The target was NADH-quinone oxidoreductase subunit C from an Acidobacteriota bacterium.

Target sequence: MTPREIEALLKERFGDRIPESRLDGLCSWSLVDPAAILEVARFVHDDEKLKMDHLELLGGVDYKDRIEVVYVVNSLTYHHRYTLKCRLPRDNPRIRTVESVWKVANWHEREAYDMFGIIFEGHSDLRRILCPDDWEGYPLRKDYTFPGKYHDMPV

Starting minibinder sequence: SKEKYVRNILLKFALEINEVQKNSDDLDEEEELILMIVYIQHPRKMRKLLLSGMSLEEAYDALKEFAKEKGVSEKIAKYIMEPVEKLKNQ

Predicted starting complex, target first:
Amino acid sequence: MTPREIEALLKERFGDRIPESRLDGLCSWSLVDPAAILEVARFVHDDEKLKMDHLELLGGVDYKDRIEVVYVVNSLTYHHRYTLKCRLPRDNPRIRTVESVWKVANWHEREAYDMFGIIFEGHSDLRRILCPDDWEGYPLRKDYTFPGKYHDMPV
Amino acid sequence: SKEKYVRNILLKFALEINEVQKNSDDLDEEEELILMIVYIQHPRKMRKLLLSGMSLEEAYDALKEFAKEKGVSEKIAKYIMEPVEKLKNQ
């Protein structure tokens, strides 16, 4: 399927929960209402025309006024690719886990939590994966300032 | 342990990415998205390469080749390469 066809199928199925898309860039994406992300993830994975069985990337982006969670999905059958994005507030970024749809999301969500402070609700083991447990702050937030040292050891 | 060593390198990498992205105010939102897609992939790729037995120098060189292969603008390519170069020069 082309990006136009994928977007049309998402809009047909989810309507207003897909409020915006951009298909003319290097990355074809749709915004998804964060409350619908698990439903949308299940749909793109299971639908016979989509078969988005590969989660290529899950991660955060800090745009200063908001945080977004980005999901790059593709089909190993159809070789088509699409991006889903969810906009979250910076001060309490929460979204439902999709680890039940793609197993690799378990590790990617831990990384996004560790780096951005995004809470993935229903995650089976949401804890830091790169930073030590006593690390303060989220290193990939644009307002993060590293104090220069951790426990007398340069990082 | 090998896992602790790799984790510490990836944390240093994340800190360099943070320093570079603070200076990305000249990027529009699509350019930011593309940059962060690549930045998210770098630590994950680095981890796989190091755990497979690749040396730190070889892993850095492989990331440079991966960044070149993305076919992005020269502006974006500059931001992609900066953290890799800073870490290699430490």

All structures and binding outcomes described here were computed, and none was checked by experiment.

## Mutant 1: position 25

Changing the binder's aspartate 25 to glutamate left predicted affinity about the same. In its loop, Asp25 formed a salt bridge with target Lys64, whereas the longer glutamate only grazed that lysine, suggesting that the pairing mattered little. The starting sequence remained the working design.

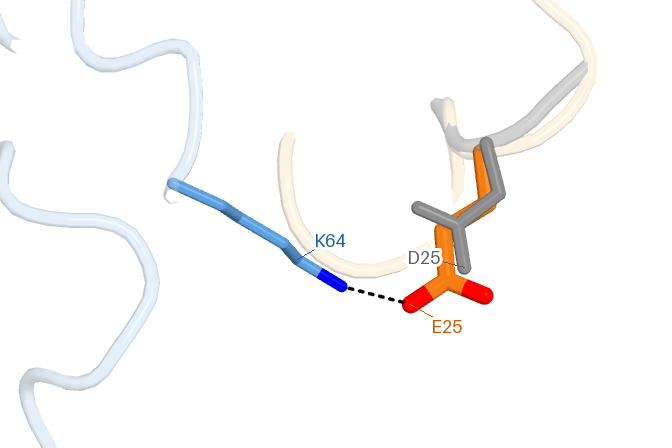
Aspartate 25 to glutamate near target Lys64, with the old side chain in gray, the new one in orange and the target in blue. Throughout, dashed lines are the polar contacts of just the one model drawn; a bond that most other predictions lack is treated as absent in the text.

## Mutant 2: position 40

With isoleucine 40 to glutamine, in the binder's second helix, predicted affinity rose. Isoleucine had packed against target Leu57 and Gly59. Glutamine kept Gly59, exchanged Leu57 for Phe116 and hydrogen-bonded to the backbone of Gly60. Glycine leaves a strand's backbone accessible, so an amide able to reach it plausibly suited this site better than a hydrocarbon. This mutant became the working design.

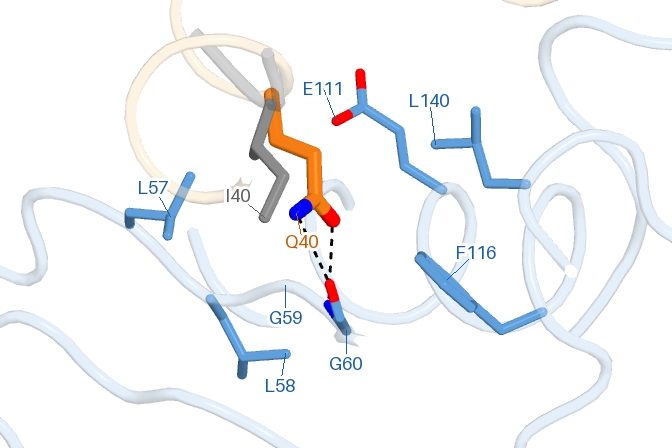
Isoleucine 40 to glutamine, with target Leu57, Gly59, Gly60 and Phe116.

## Mutant 3: positions 7 and 44

Arginine 7 to lysine, together with arginine 44 to glutamate, ranked level with the working design. In the first helix, Lys7 still packed on target Leu130 but kept only Ile129 among the arginine's backbone hydrogen-bond partners. Glu44 retained a hydrogen bond to target His108, losing the arginine's packing, its bond to the Leu58 backbone and its salt bridge with Glu111. Neither arginine appeared essential, and neither replacement was kept.

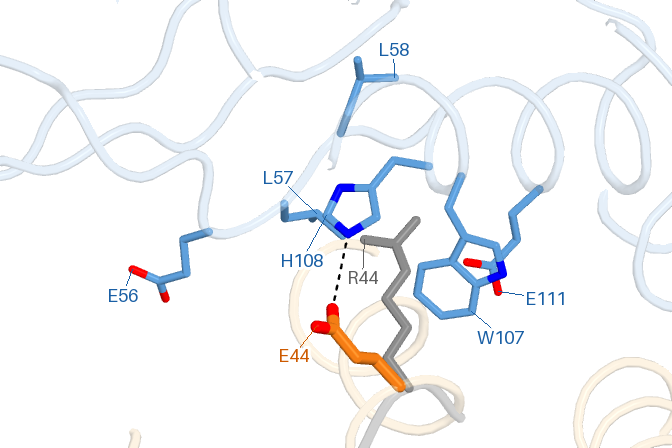
Arginine 44 to glutamate, with target Leu58, His108 and Glu111.

## Mutant 4: position 47

Arginine 47 to tryptophan was predicted to bind about as well as the working design. Both side chains lay against target Trp107 from the second helix, and the aromatic ring found no further partner. Elsewhere, binder Lys70 gained a salt bridge with target Glu56, while binder Arg7 lost some backbone hydrogen bonds. Arg47 stayed.

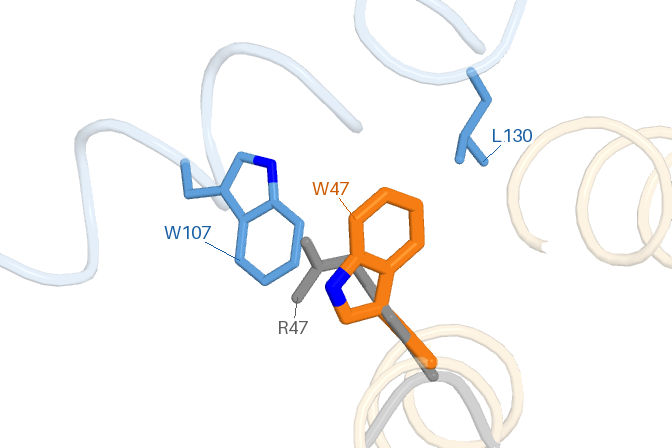
Arginine 47 to tryptophan, with target Trp107 and Leu130.

## Mutant 5: positions 8 and 70

Pairing asparagine 8 to tyrosine with lysine 70 to valine made no appreciable difference to predicted affinity. Tyr8, like the asparagine, only brushed target Pro154. In the third helix, valine removed a positive charge near target Arg81 but made no lasting contact. Both positions seemed peripheral, and the working design was unchanged.

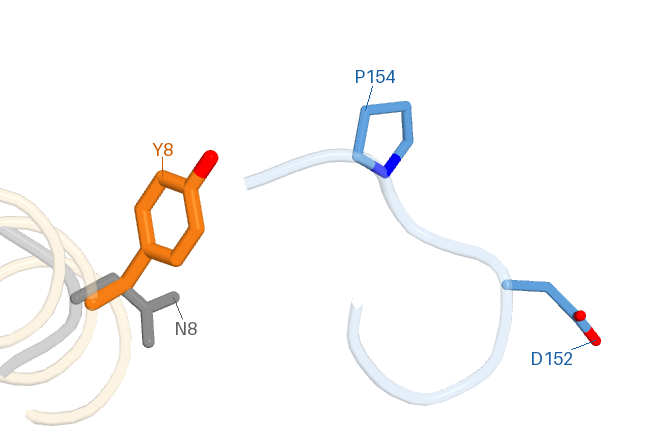
Asparagine 8 to tyrosine, with target Asp152 and Pro154.

## Mutant 6: positions 34 and 44

The mutant combining isoleucine 34 to phenylalanine with arginine 44 to histidine was expected to be a stronger binder. Ile34 had scarcely reached target Cys27, whereas the larger ring packed on both Leu26 and Cys27. His44 still packed on target His108 and Glu111, with a hydrogen bond to Glu111 in place of the salt bridge, but lost the bonds to His108 and the Leu58 backbone. Binder Gln40 also regained target Leu57.

Fuller coverage of the nonpolar loop residues and a compact polar ring at 44 were both plausible contributors, but neither replacement was tested alone. Both entered the working design.

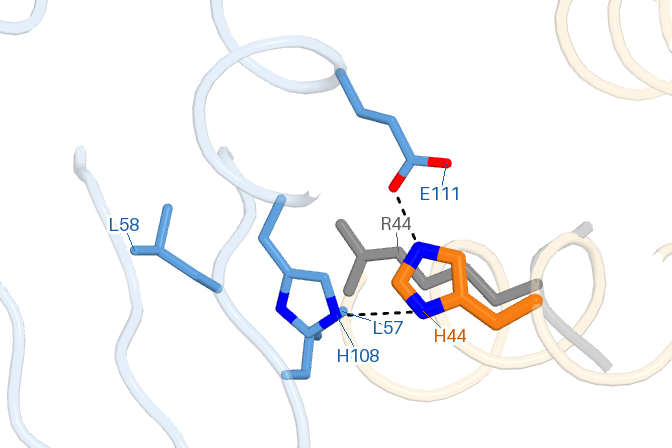
Arginine 44 to histidine, with target Leu57, Leu58, His108 and Glu111.

## Mutant 7: position 33

Predicted affinity fell sharply with leucine 33 to aspartate. From the second helix, leucine had packed against target Cys27, Trp29 and Val70. Aspartate gave up this packing for a hydrogen bond to Tyr63 and a salt bridge with Lys85, and binder Glu30 lost its hold on target Trp29. The new polar contacts probably could not repay the cost of stripping water from a carboxylate and leaving a hydrophobic patch unfilled. Leu33 was retained.

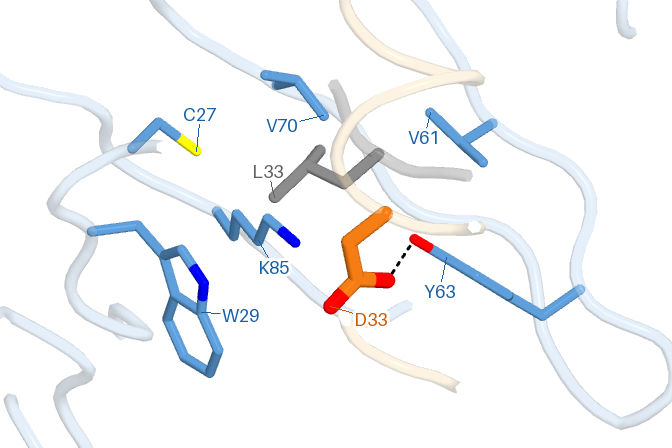
Leucine 33 to aspartate, with target Cys27, Trp29, Tyr63, Val70 and Lys85.

## Mutant 8: position 30

Shortening glutamate 30 to aspartate left the ranking essentially unchanged. Both acids, early in the second helix, packed on target Arg22 and formed a salt bridge with it, but only glutamate packed on and hydrogen-bonded to Trp29. Those extra contacts appeared dispensable. The working design kept Glu30.

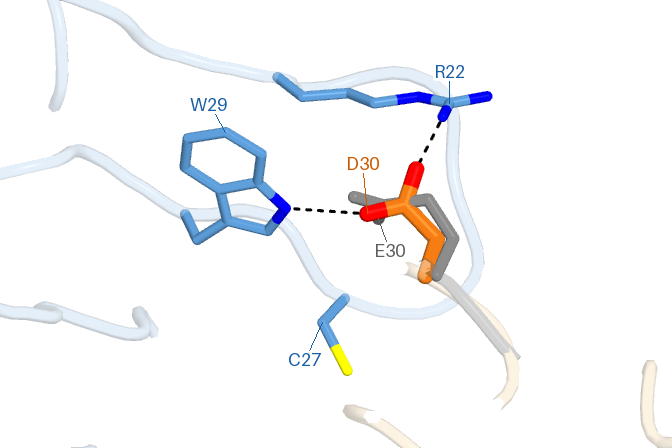
Glutamate 30 to aspartate, with target Arg22, Cys27 and Trp29.

## Mutant 9: position 29

For glutamate 29 to glutamine, predicted affinity held steady. The binder residue still packed on target Tyr63 and bonded to it through its own backbone, while the salt bridge with target Arg66 became a hydrogen bond. A neutral amide of similar shape apparently served as well as the acid. The replacement was not adopted.

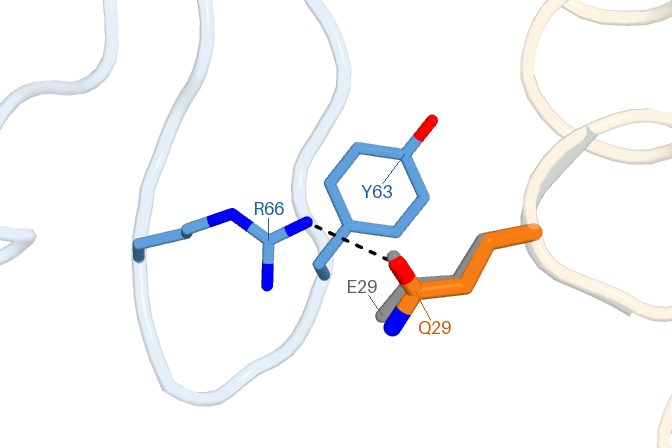
Glutamate 29 to glutamine, with target Tyr63 and Arg66.

## Mutant 10: positions 4 and 11

A mutant carrying lysine 4 to tyrosine and leucine 11 to glutamine, both in the first helix, was predicted to bind worse. Neither residue at position 4 made a stable contact. Leu11 had packed on target Cys131 and Trp135, and glutamine kept only Trp135. A polar group on this hydrophobic surface was the likelier cause, although the pairing left that unproven. Both replacements were dropped.

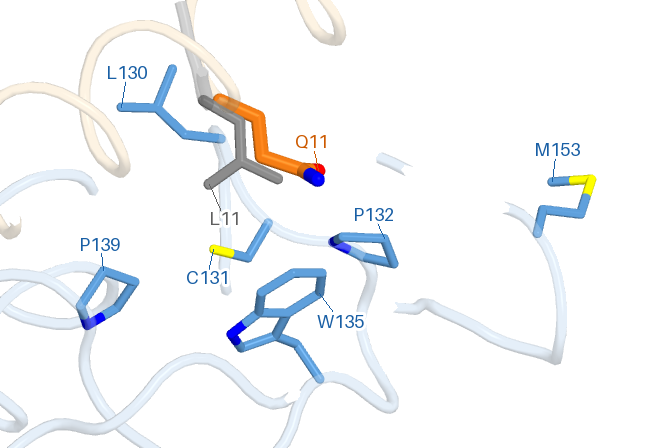
Leucine 11 to glutamine, with target Cys131, Trp135 and Met153.

## Mutant 11: position 31

Reversing a charge with glutamate 31 to lysine gave a mutant expected to be a much weaker binder. Glu31, in the second helix, had only skimmed target Leu26, and the mutant could not be placed on the target reliably. The old contact did not explain so large an effect. The reversal might have upset the charge balance within the binder or across the interface. Glu31 stayed.

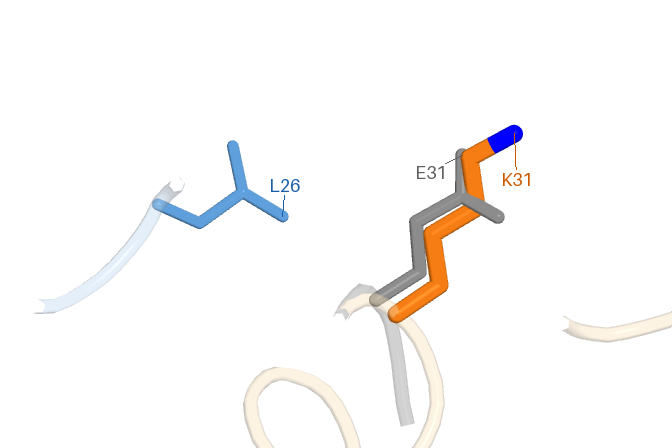
Glutamate 31 to lysine, beside target Leu26.

## Mutant 12: position 36

Methionine 36 to isoleucine ranked far worse than the working design. Both residues packed on target Val61, so the local contact did not account for the result. Elsewhere, some packing was gained, but binder Gln21 lost its hydrogen bond to the target's Leu140 backbone, and binder His44 no longer packed on target Glu111. Isoleucine branches close to the backbone and may have shifted the second helix where flexible methionine had fitted easily. Met36 was retained.

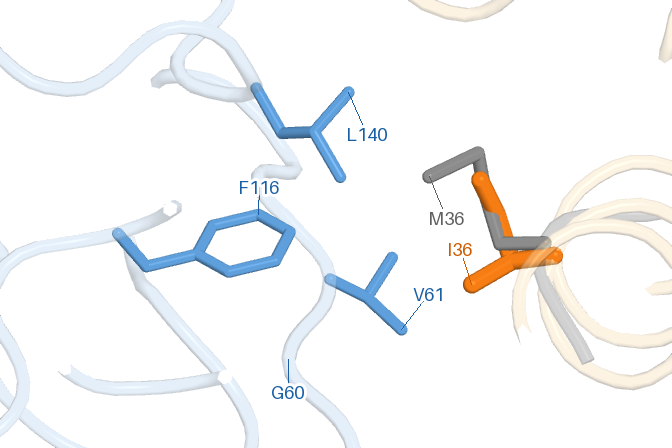
Methionine 36 to isoleucine, with target Gly60, Val61, Phe116 and Leu140.

## Mutant 13: position 25

Aspartate 25 to glutamate, now made in the current working design, again left predicted affinity where it was. This time neither acid held a persistent contact with the target, consistent with a minor role for this loop position. Asp25 remained.

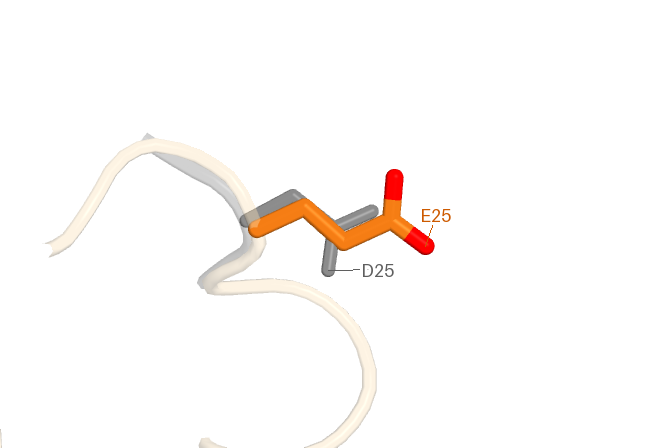
Aspartate 25 to glutamate, with no target residue close enough to be drawn.

## Mutant 14: position 43

Predicted affinity was higher with proline 43 to methionine. Proline had made no regular contact, and methionine only lightly touched target Glu111, Met115 and Leu130. Such slight contacts hardly explained the gain. Because proline lacks a backbone amide hydrogen and tends to distort helices, its removal may have steadied the second helix between the interface residues Gln40 and His44. Met43 joined the working design.

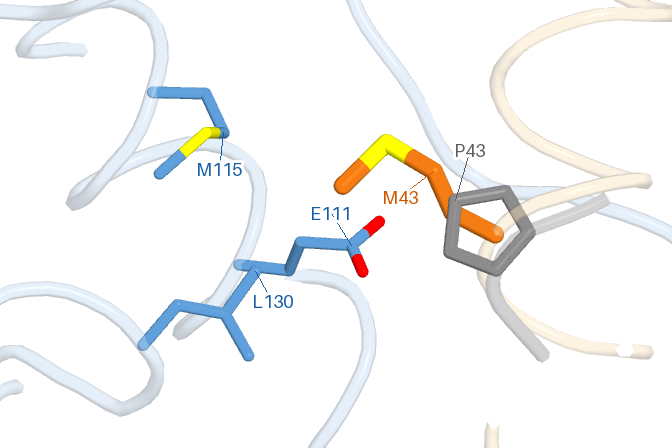
Proline 43 to methionine, with target Glu111, Met115 and Leu130.

## Mutant 15: position 41

Glutamine 41 to methionine was predicted to bind neither better nor worse. Glutamine had hydrogen-bonded to target Glu56 and packed on Leu57, whereas methionine packed on Glu56, Leu57 and Val72. Meanwhile, binder Leu33 and Ile37 lost contact with target Val70. The gains and losses seemed to cancel, and Gln41 was kept.

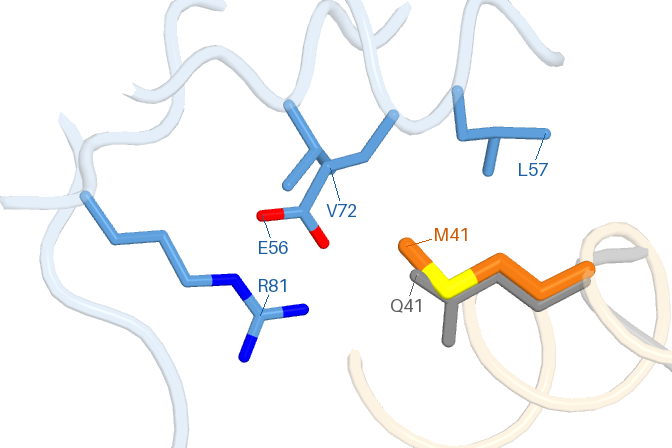
Glutamine 41 to methionine, with target Glu56, Leu57 and Val72.

## Mutant 16: position 30

Glutamate 30 to aspartate, repeated with Met43 present, again ranked alongside the working design. Aspartate preserved the salt bridge with target Arg22 and lost Trp29, this time packing on Gly25 and Leu26 and hydrogen-bonding to the Leu26 backbone. Either acid seemed adequate beside the arginine, and Glu30 remained.

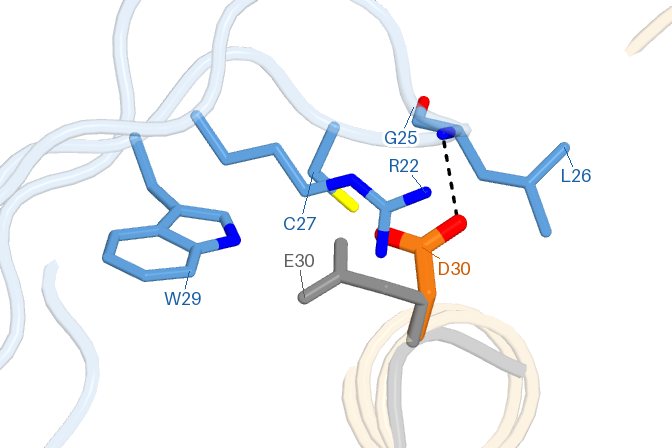
Glutamate 30 to aspartate, with target Arg22, Gly25, Leu26 and Trp29.

## The resulting design

The best design overall was mutant 14, which carried isoleucine 34 to phenylalanine, isoleucine 40 to glutamine, proline 43 to methionine and arginine 44 to histidine. It ranked far better than the starting binder, and its interface was predicted with confidence.

Final sequence: SKEKYVRNILLKFALEINEVQKNSDDLDEEEELFLMIVYQQHMHKMRKLLLSGMSLEEAYDALKEFAKEKGVSEKIAKYIMEPVEKLKNQ

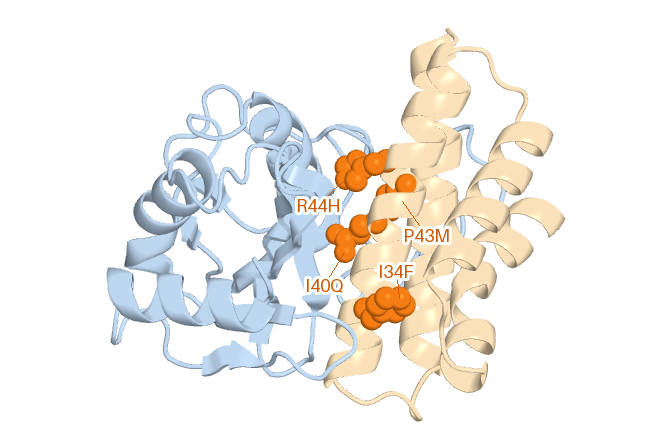
The whole final complex, with the target in pale blue, the binder in pale orange and the side chains that differ from the start as orange spheres.

## What the predictions favored

The predictions favored a second helix that laid hydrophobic side chains along the target's strands and neighboring loop: binder Leu33 on target Cys27, Trp29 and Val70, unbranched Met36 on Val61, and Ile37, which was never varied, on Leu57, Val70 and Val72. Further along, they favored an amide at 40 to reach the target's Gly60 backbone, and methionine over proline at 43. Binder Phe34 on target Leu26 and Cys27, and binder His44 beside target His108 and Glu111, were supported only as a pair.

The first helix supplied the other side of the modelled interface. Binder Leu11 covered target Cys131, Trp135 and Met153, and seemed best kept nonpolar. The untested binder residues Leu10 and Ile17 packed on target Leu130 and Leu140, respectively, while binder Asn18, Gln21 and Lys22, also untested, hydrogen-bonded to the backbone of the same target loop.

There was latitude for either acid at binder positions 25 and 30, acid or amide at 29, glutamine or methionine at 41, and arginine or tryptophan at 47. Salt bridges alone were a poor guide to predicted affinity. The replacements to avoid were an acid at 33, lysine at 31, β-branched isoleucine at 36 and, less certainly, a polar side chain at 11.